Scientist: The target is a bacterial antidote protein of the HigA family, and the binder is a nanobody, numbered sequentially along its chain.

Target: MAIAREQLKDMDFRDVATGILLAPVHPGEVLLQDFIEPLGLTRYKVAKLAGVQQRRIDEICAGTRGVTGDTALRLARLFGTDAAFWVNLQAQYDLETTYRALHERIEAEVTPLALAA

Starting nanobody: QVQLQESGGGLVAAGGSLRLSCAASGNIFSIRAMGWYRQAPGKERELVASIYYGGGELYADSVKGRFTISRDNAKNTVYLAMASLKPEDTAVYYCAARLRSSSPYFVFSEEAYDYWGQGTQVTVSS

Predicted starting complex, target first:
Amino acid sequence: MAIAREQLKDMDFRDVATGILLAPVHPGEVLLQDFIEPLGLTRYKVAKLAGVQQRRIDEICAGTRGVTGDTALRLARLFGTDAAFWVNLQAQYDLETTYRALHERIEAEVTPLALAA
Amino acid sequence: QVQLQESGGGLVAAGGSLRLSCAASGNIFSIRAMGWYRQAPGKERELVASIYYGGGELYADSVKGRFTISRDNAKNTVYLAMASLKPEDTAVYYCAARLRSSSPYFVFSEEAYDYWGQGTQVTVSS
Repeated sequence: MAIAREQLKDMDFRDVATGILLAPVHPGEVLLQDFIEPLGLTRYKVAKLAGVQQRRIDEICAGTRGVTGDTALRLARLFGTDAAFWVNLQAQYDLETTYRALHERIEAEVTPLALAA
Repeated sequence: QVQLQESGGGLVAAGGSLRLSCAASGNIFSIRAMGWYRQAPGKERELVASIYYGGGELYADSVKGRFTISRDNAKNTVYLAMASLKPEDTAVYYCAARLRSSSPYFVFSEEAYDYWGQGTQVTVSS
């Protein structure tokens, strides 16, 4: 499920007020810890079964490469999830990391349209 | 420690709708995922739906298209919107939470979840 526009405005970052931020959850962390490792698989085996190069799986699990629609469909078929599971994890990760890095700049550069209340 | 409190269970006619809520309290910043399991009399507890902190949602095949899991981070509450209910959905529904520090268990395994609510009864009449 994508984050609604109002949910984005009201996203709870309460940890920021205390100076403690929870790390954003990369889909590769979920793939490695919740799928690959507990099933006794290796990144190599997953790449072979999903029909992709091992480097793609390695980089995803390391958090340096995102999950695309192609990879999401392959992982969904392999592990019995919806493809949306992977796409939504990636989308939230991208939004959260971008918000943390850029929101002050974006708020300075972009003015909301004046819409009737 | 995490405490989970379910609400919203009850009796509903087949075809009807119901919304379950699960409020989390305590060490909520350690939670990686929250979900709903259900157990009908004489049956094993089974996953219904789960939602990760990062927004990924998982559903059992039997509820896809009828149930929607969602999370309100401001209230630390997870919801299960249940539509098109069938008598076979009758069960005790349990909220569960998985910690970020949990041992690696497969995502559909109930052993992946560290904390459990007391359950709320959902009964769907024919």

What is the site like?

Colleague: It is largely helical. The target offers acidic residues such as D15, E29 and D34 alongside hydrophobic ones such as V25, F35, L39 and F85. All structures and effects here come from a prediction model, so real binding may differ.

Scientist: What do R32Y in CDR1 and V107P in CDR3 do?

Colleague: They are predicted to be helpful, and become the baseline. Y32 rests on target V25, giving up arginine's salt bridges to target E29 and D34, while binder R100 picks up E29. P107 trades a backbone hydrogen bond to target D34, which proline cannot donate, for packing against D34 and F35.

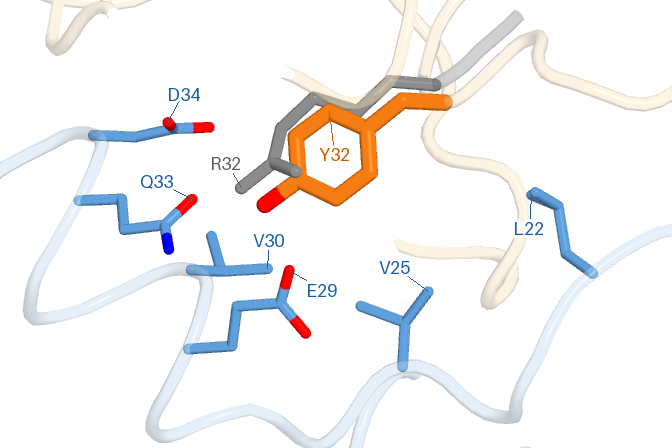
R32Y is shown near target V25, E29 and D34, with the old side chain gray, the new one orange and target residues blue. In every panel, a dashed line is a polar contact in that particular model; the text counts only contacts that most of the models share.

Scientist: What about G56Y and L58R in CDR2, with F106E?

Colleague: That variant is strongly disfavored by the calculation, which finds no reliable placement for it. In the baseline, L58 lies against target T81 and F85, and F106 against target F35 and L39. Charges probably suit these largely hydrophobic patches poorly.

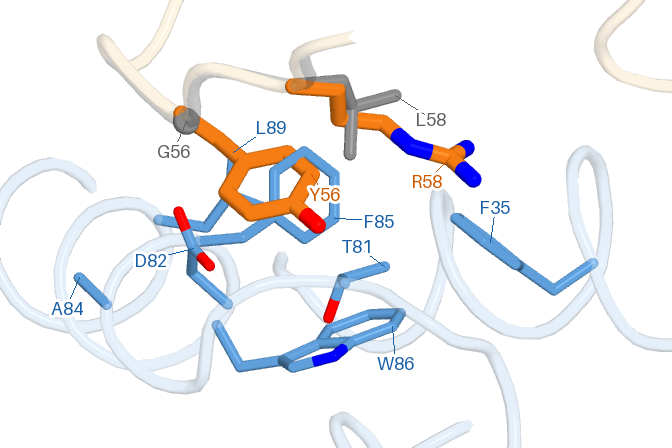
G56Y and L58R are laid onto the earlier pose, near target T81, F85 and L89.

Scientist: And Y32N, R98K, Y105N and P107R?

Colleague: They are expected to hurt badly, and the binder shifts. K98 keeps the salt bridge to target D34, but N32 only grazes target V25, R107 loses proline's packing, and N105 stays peripheral. The lost nonpolar contact may be the cost.

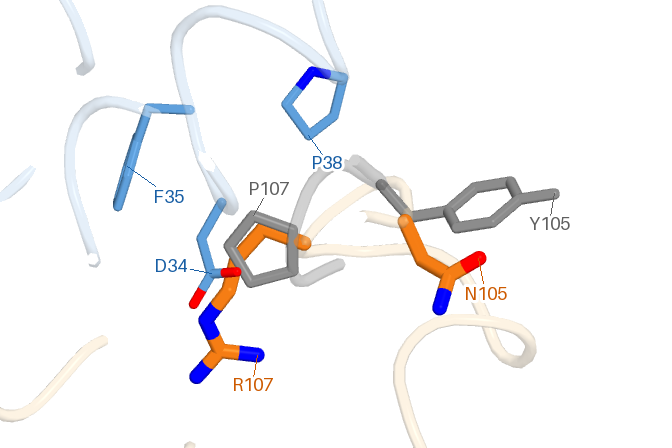
P107R and Y105N are shown with target D34, F35 and P38.

Scientist: How do G55N and Y105G fare?

Colleague: The calculation favors them, so both carry forward. Each replaces a residue that hardly meets the target. N55 hydrogen-bonds to target Q92, and G105 makes a backbone-to-backbone hydrogen bond with target Q33, perhaps because glycine lets the loop approach closely.

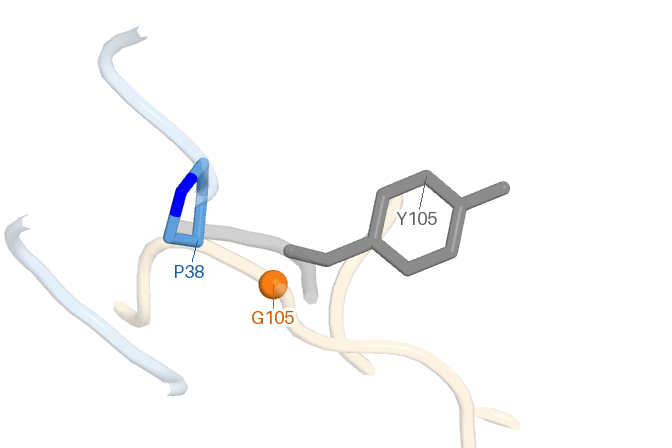
Y105G is shown beside target P38.

Scientist: Suppose we make N55S, G56D and P107G.

Colleague: The prediction is that binding diminishes sharply, with no trustworthy pose. Serine may be too short to reach target Q92, aspartate puts charge near target F85 and L89, and glycine removes the ring that meets target F35.

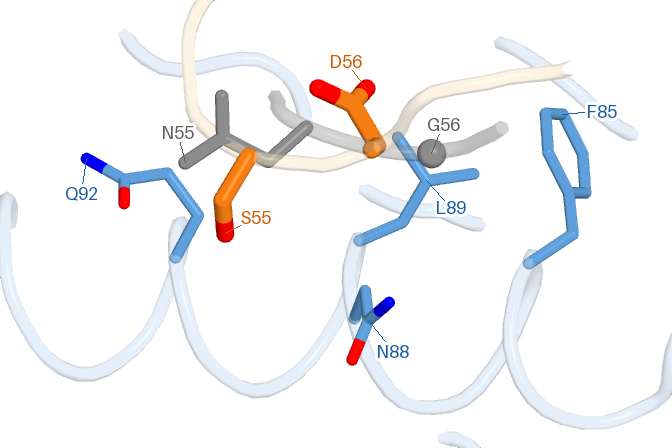
G56D and N55S are shown with target F85, N88, L89 and Q92.

Scientist: What happens with G54A, F106Y and E110P?

Colleague: This variant is predicted to be advantageous and becomes the baseline. Alanine's methyl adds contact with target V25, Y106 keeps the aromatic packing against target F35 and L39, and position 110 has no steady contact either way. Binder N55 also settles against target Q92, though binder Y53 loses target E96. No single mutation can take the credit.

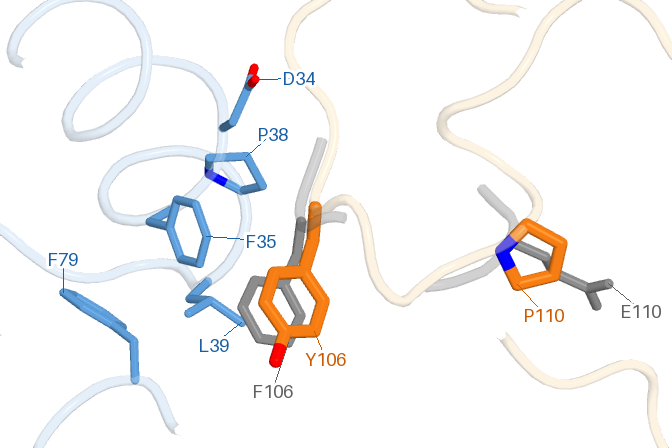
F106Y and E110P are shown with target F35, P38 and L39.

Scientist: And L58F with G105T?

Colleague: The pair is predicted to be very damaging. F58 keeps target T81 but loses F85, T105 only brushes the target, and the pose shifts. Leucine's shape may fit here better than a rigid ring.

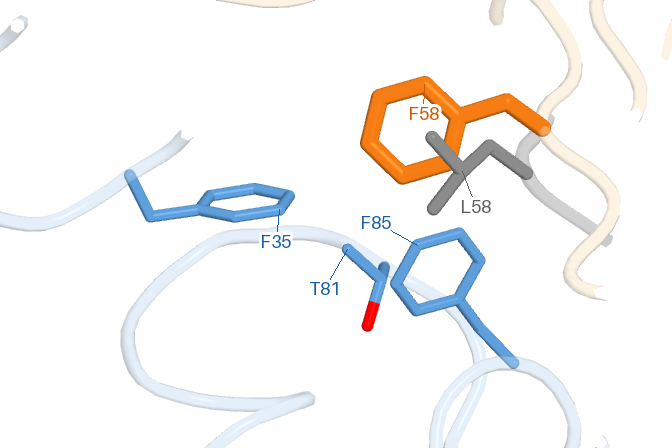
L58F is shown with target F35, T81 and F85.

Scientist: What of I28V, Y53K, E57I and S109D?

Colleague: Together they are predicted to boost binding, and all are kept. Position 53 exchanges packing against target R14 for a salt bridge to target D15, a plausible source of the gain. Position 28 loses its backbone hydrogen bond to R14, but binder framework residues N73 and N76 bond to that arginine. Position 57 still only skims target F85, and 109 makes no steady contact.

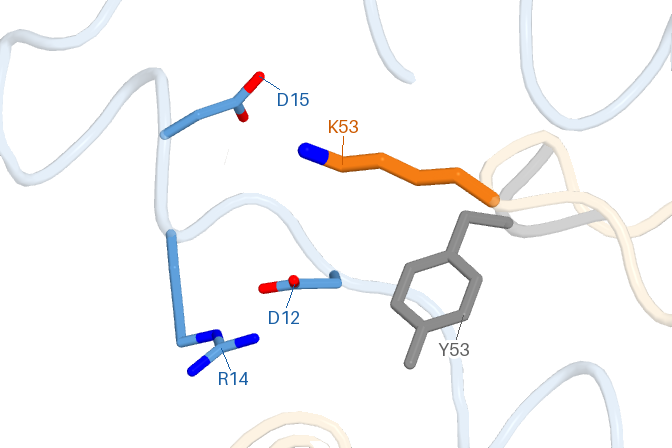
Y53K is shown with target D12, R14 and D15.

Scientist: How about G56P, R98N, G105A and P107L?

Colleague: The calculation heavily disfavors them, and the binder adopts a different pose. Neutral N98 loses the salt bridge to target D34, and L107 loses steady contact. A105 meets target F35 instead of bonding to Q33, while P56 remains marginal. Much of CDR3's anchoring seems undone.

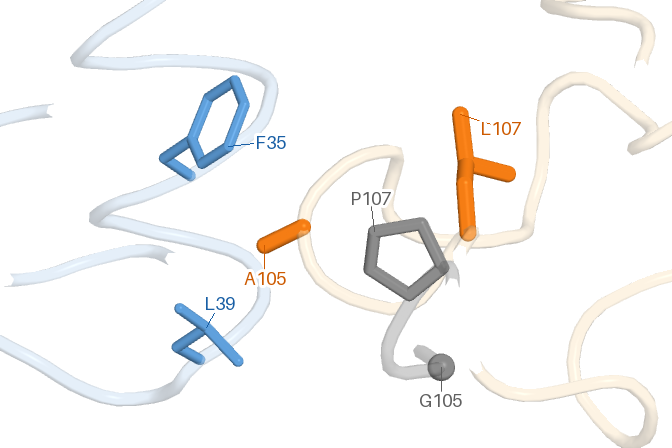
G105A and P107L are shown near target F35 and L39, with the old binder laid onto the new pose.

Scientist: What follows from Y32F, N55D, I57L and L58N?

Colleague: They are expected to hurt considerably. In this baseline Y32 hydrogen-bonds to target D34, which phenylalanine cannot do, though it still covers target V25. D55 trades target Q92 for a backbone bond to N88, N58 loses target T81, and L57 stays at the fringe. Binder G105 also loses its bond to target Q33.

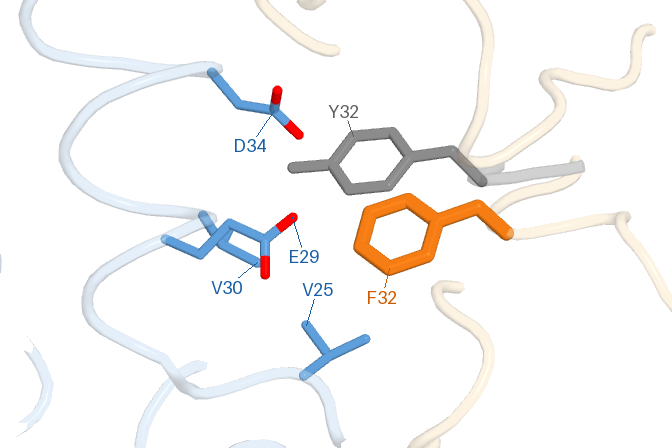
Y32F is shown with target V25, E29, V30 and D34.

Scientist: And Y32W, A54H, I57H and G105M?

Colleague: That set is predicted to be very harmful. W32 keeps the bond to target D34 and spreads onto E29 and V30, H54 reaches target Q92, and H57 touches little. However, M105 lacks the backbone bond to target Q33, and binder N55 and R100 lose packing. The bulkier residues may displace their neighbors.

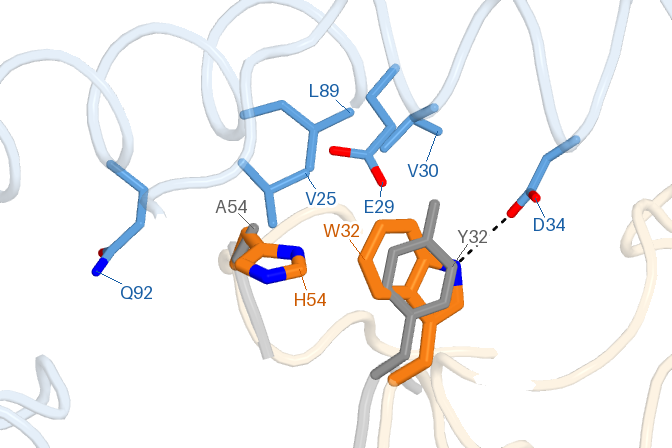
Y32W and A54H are shown with target V25, D34 and Q92.

Scientist: What do S30F and G56V do?

Colleague: Predicted binding diminishes greatly. F30 gains contact with target L22, and V56 with target F85, N88 and L89. Yet binder A54 loses target V25, N55 loses its packing against target Q92, and N76 its bond to target R14. A side chain at 56 may push CDR2 out of place.

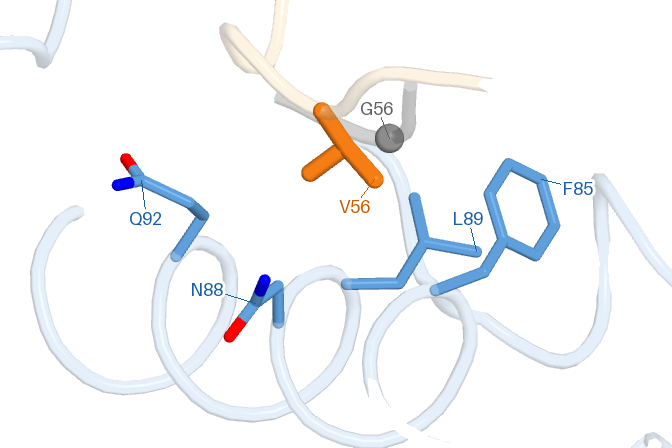
G56V is shown with target F85, N88 and L89.

Scientist: And F29V with G56F?

Colleague: These are predicted to be highly damaging. The smaller V29 loses phenylalanine's hold on target I20. F56 lies against target F85, N88 and L89, but the pose shifts, and binder A54 and N55 lose the same packing as with valine. That again suggests crowding, although 56 never changes alone.

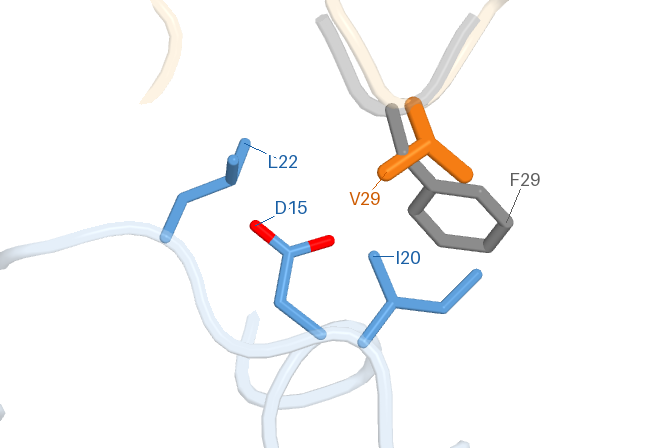
F29V is shown with target D15, I20 and L22.

Scientist: What about Y52R and L58N?

Colleague: The variant is strongly disfavored by the calculation, and its placement is uncertain. Baseline Y52 covers target V30 and F85 while hydrogen-bonding to D34. Arginine could pair with that acid but probably cannot replace the ring, and N58 removes further hydrophobic surface beside F85.

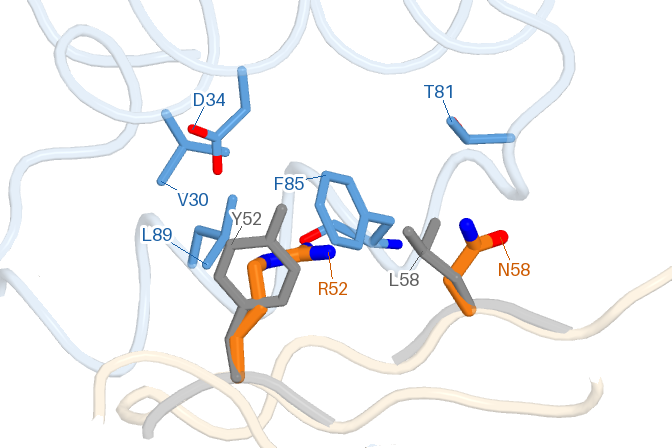
Y52R and L58N are laid onto the earlier pose, near target V30, D34, T81 and F85.

Scientist: And F29S, N55E, G56N and Y106I?

Colleague: They are expected to hurt severely, leaving no dependable pose. They remove the rings that meet target I20 and the F35, P38 and L39 patch, change the partner of target Q92, and fill position 56. Any of these could contribute.

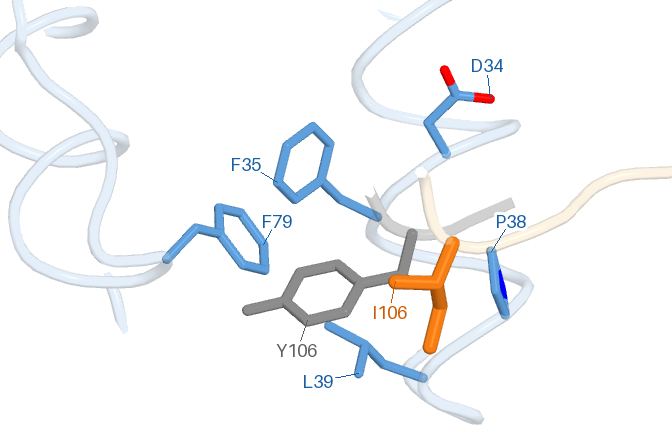
Y106I is shown with target F35, P38 and L39.

Scientist: Which design comes out best overall?

Colleague: The one carrying R32Y, V107P, G55N, Y105G, G54A, F106Y, E110P, I28V, Y53K, E57I and S109D. It is predicted to be far better than the start, with a confidently modelled interface.

Its sequence is: QVQLQESGGGLVAAGGSLRLSCAASGNVFSIYAMGWYRQAPGKERELVASIYKANGILYADSVKGRFTISRDNAKNTVYLAMASLKPEDTAVYYCAARLRSSSPGYPFDPEAYDYWGQGTQVTVSS

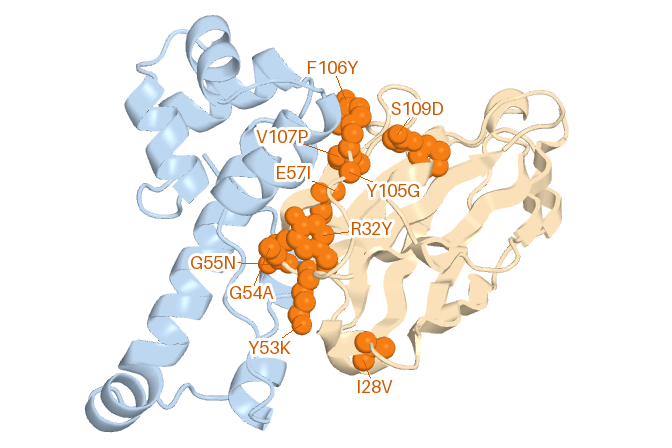
The final complex shows the target in pale blue, the binder in pale orange and the changed side chains as orange spheres.

Scientist: So what does this target want from a binder?

Colleague: The predictions favor hydrophobic cover combined with well-placed polar partners. Binder Y32 and Y52 do both, lying over target V25, V30 and F85 while bonding to D34. Binder F29 covers target I20, L58 fits target T81 and F85, and an aromatic at 106 with proline at 107 covers the patch around target F35.

Positive binder residues meet the target's acids: K53 with D15, K64 with D82, R98 with D34 and R100 with E29. Binder N55 bonds to target Q92, and N73 and N76 to target R14.

The predictions also favor staying small, with alanine at binder position 54 and glycine at 56 and 105. They argue against charges on the hydrophobic patches, and against added bulk that displaces existing contacts. Since the mutations come in groups, each single-position preference remains an inference.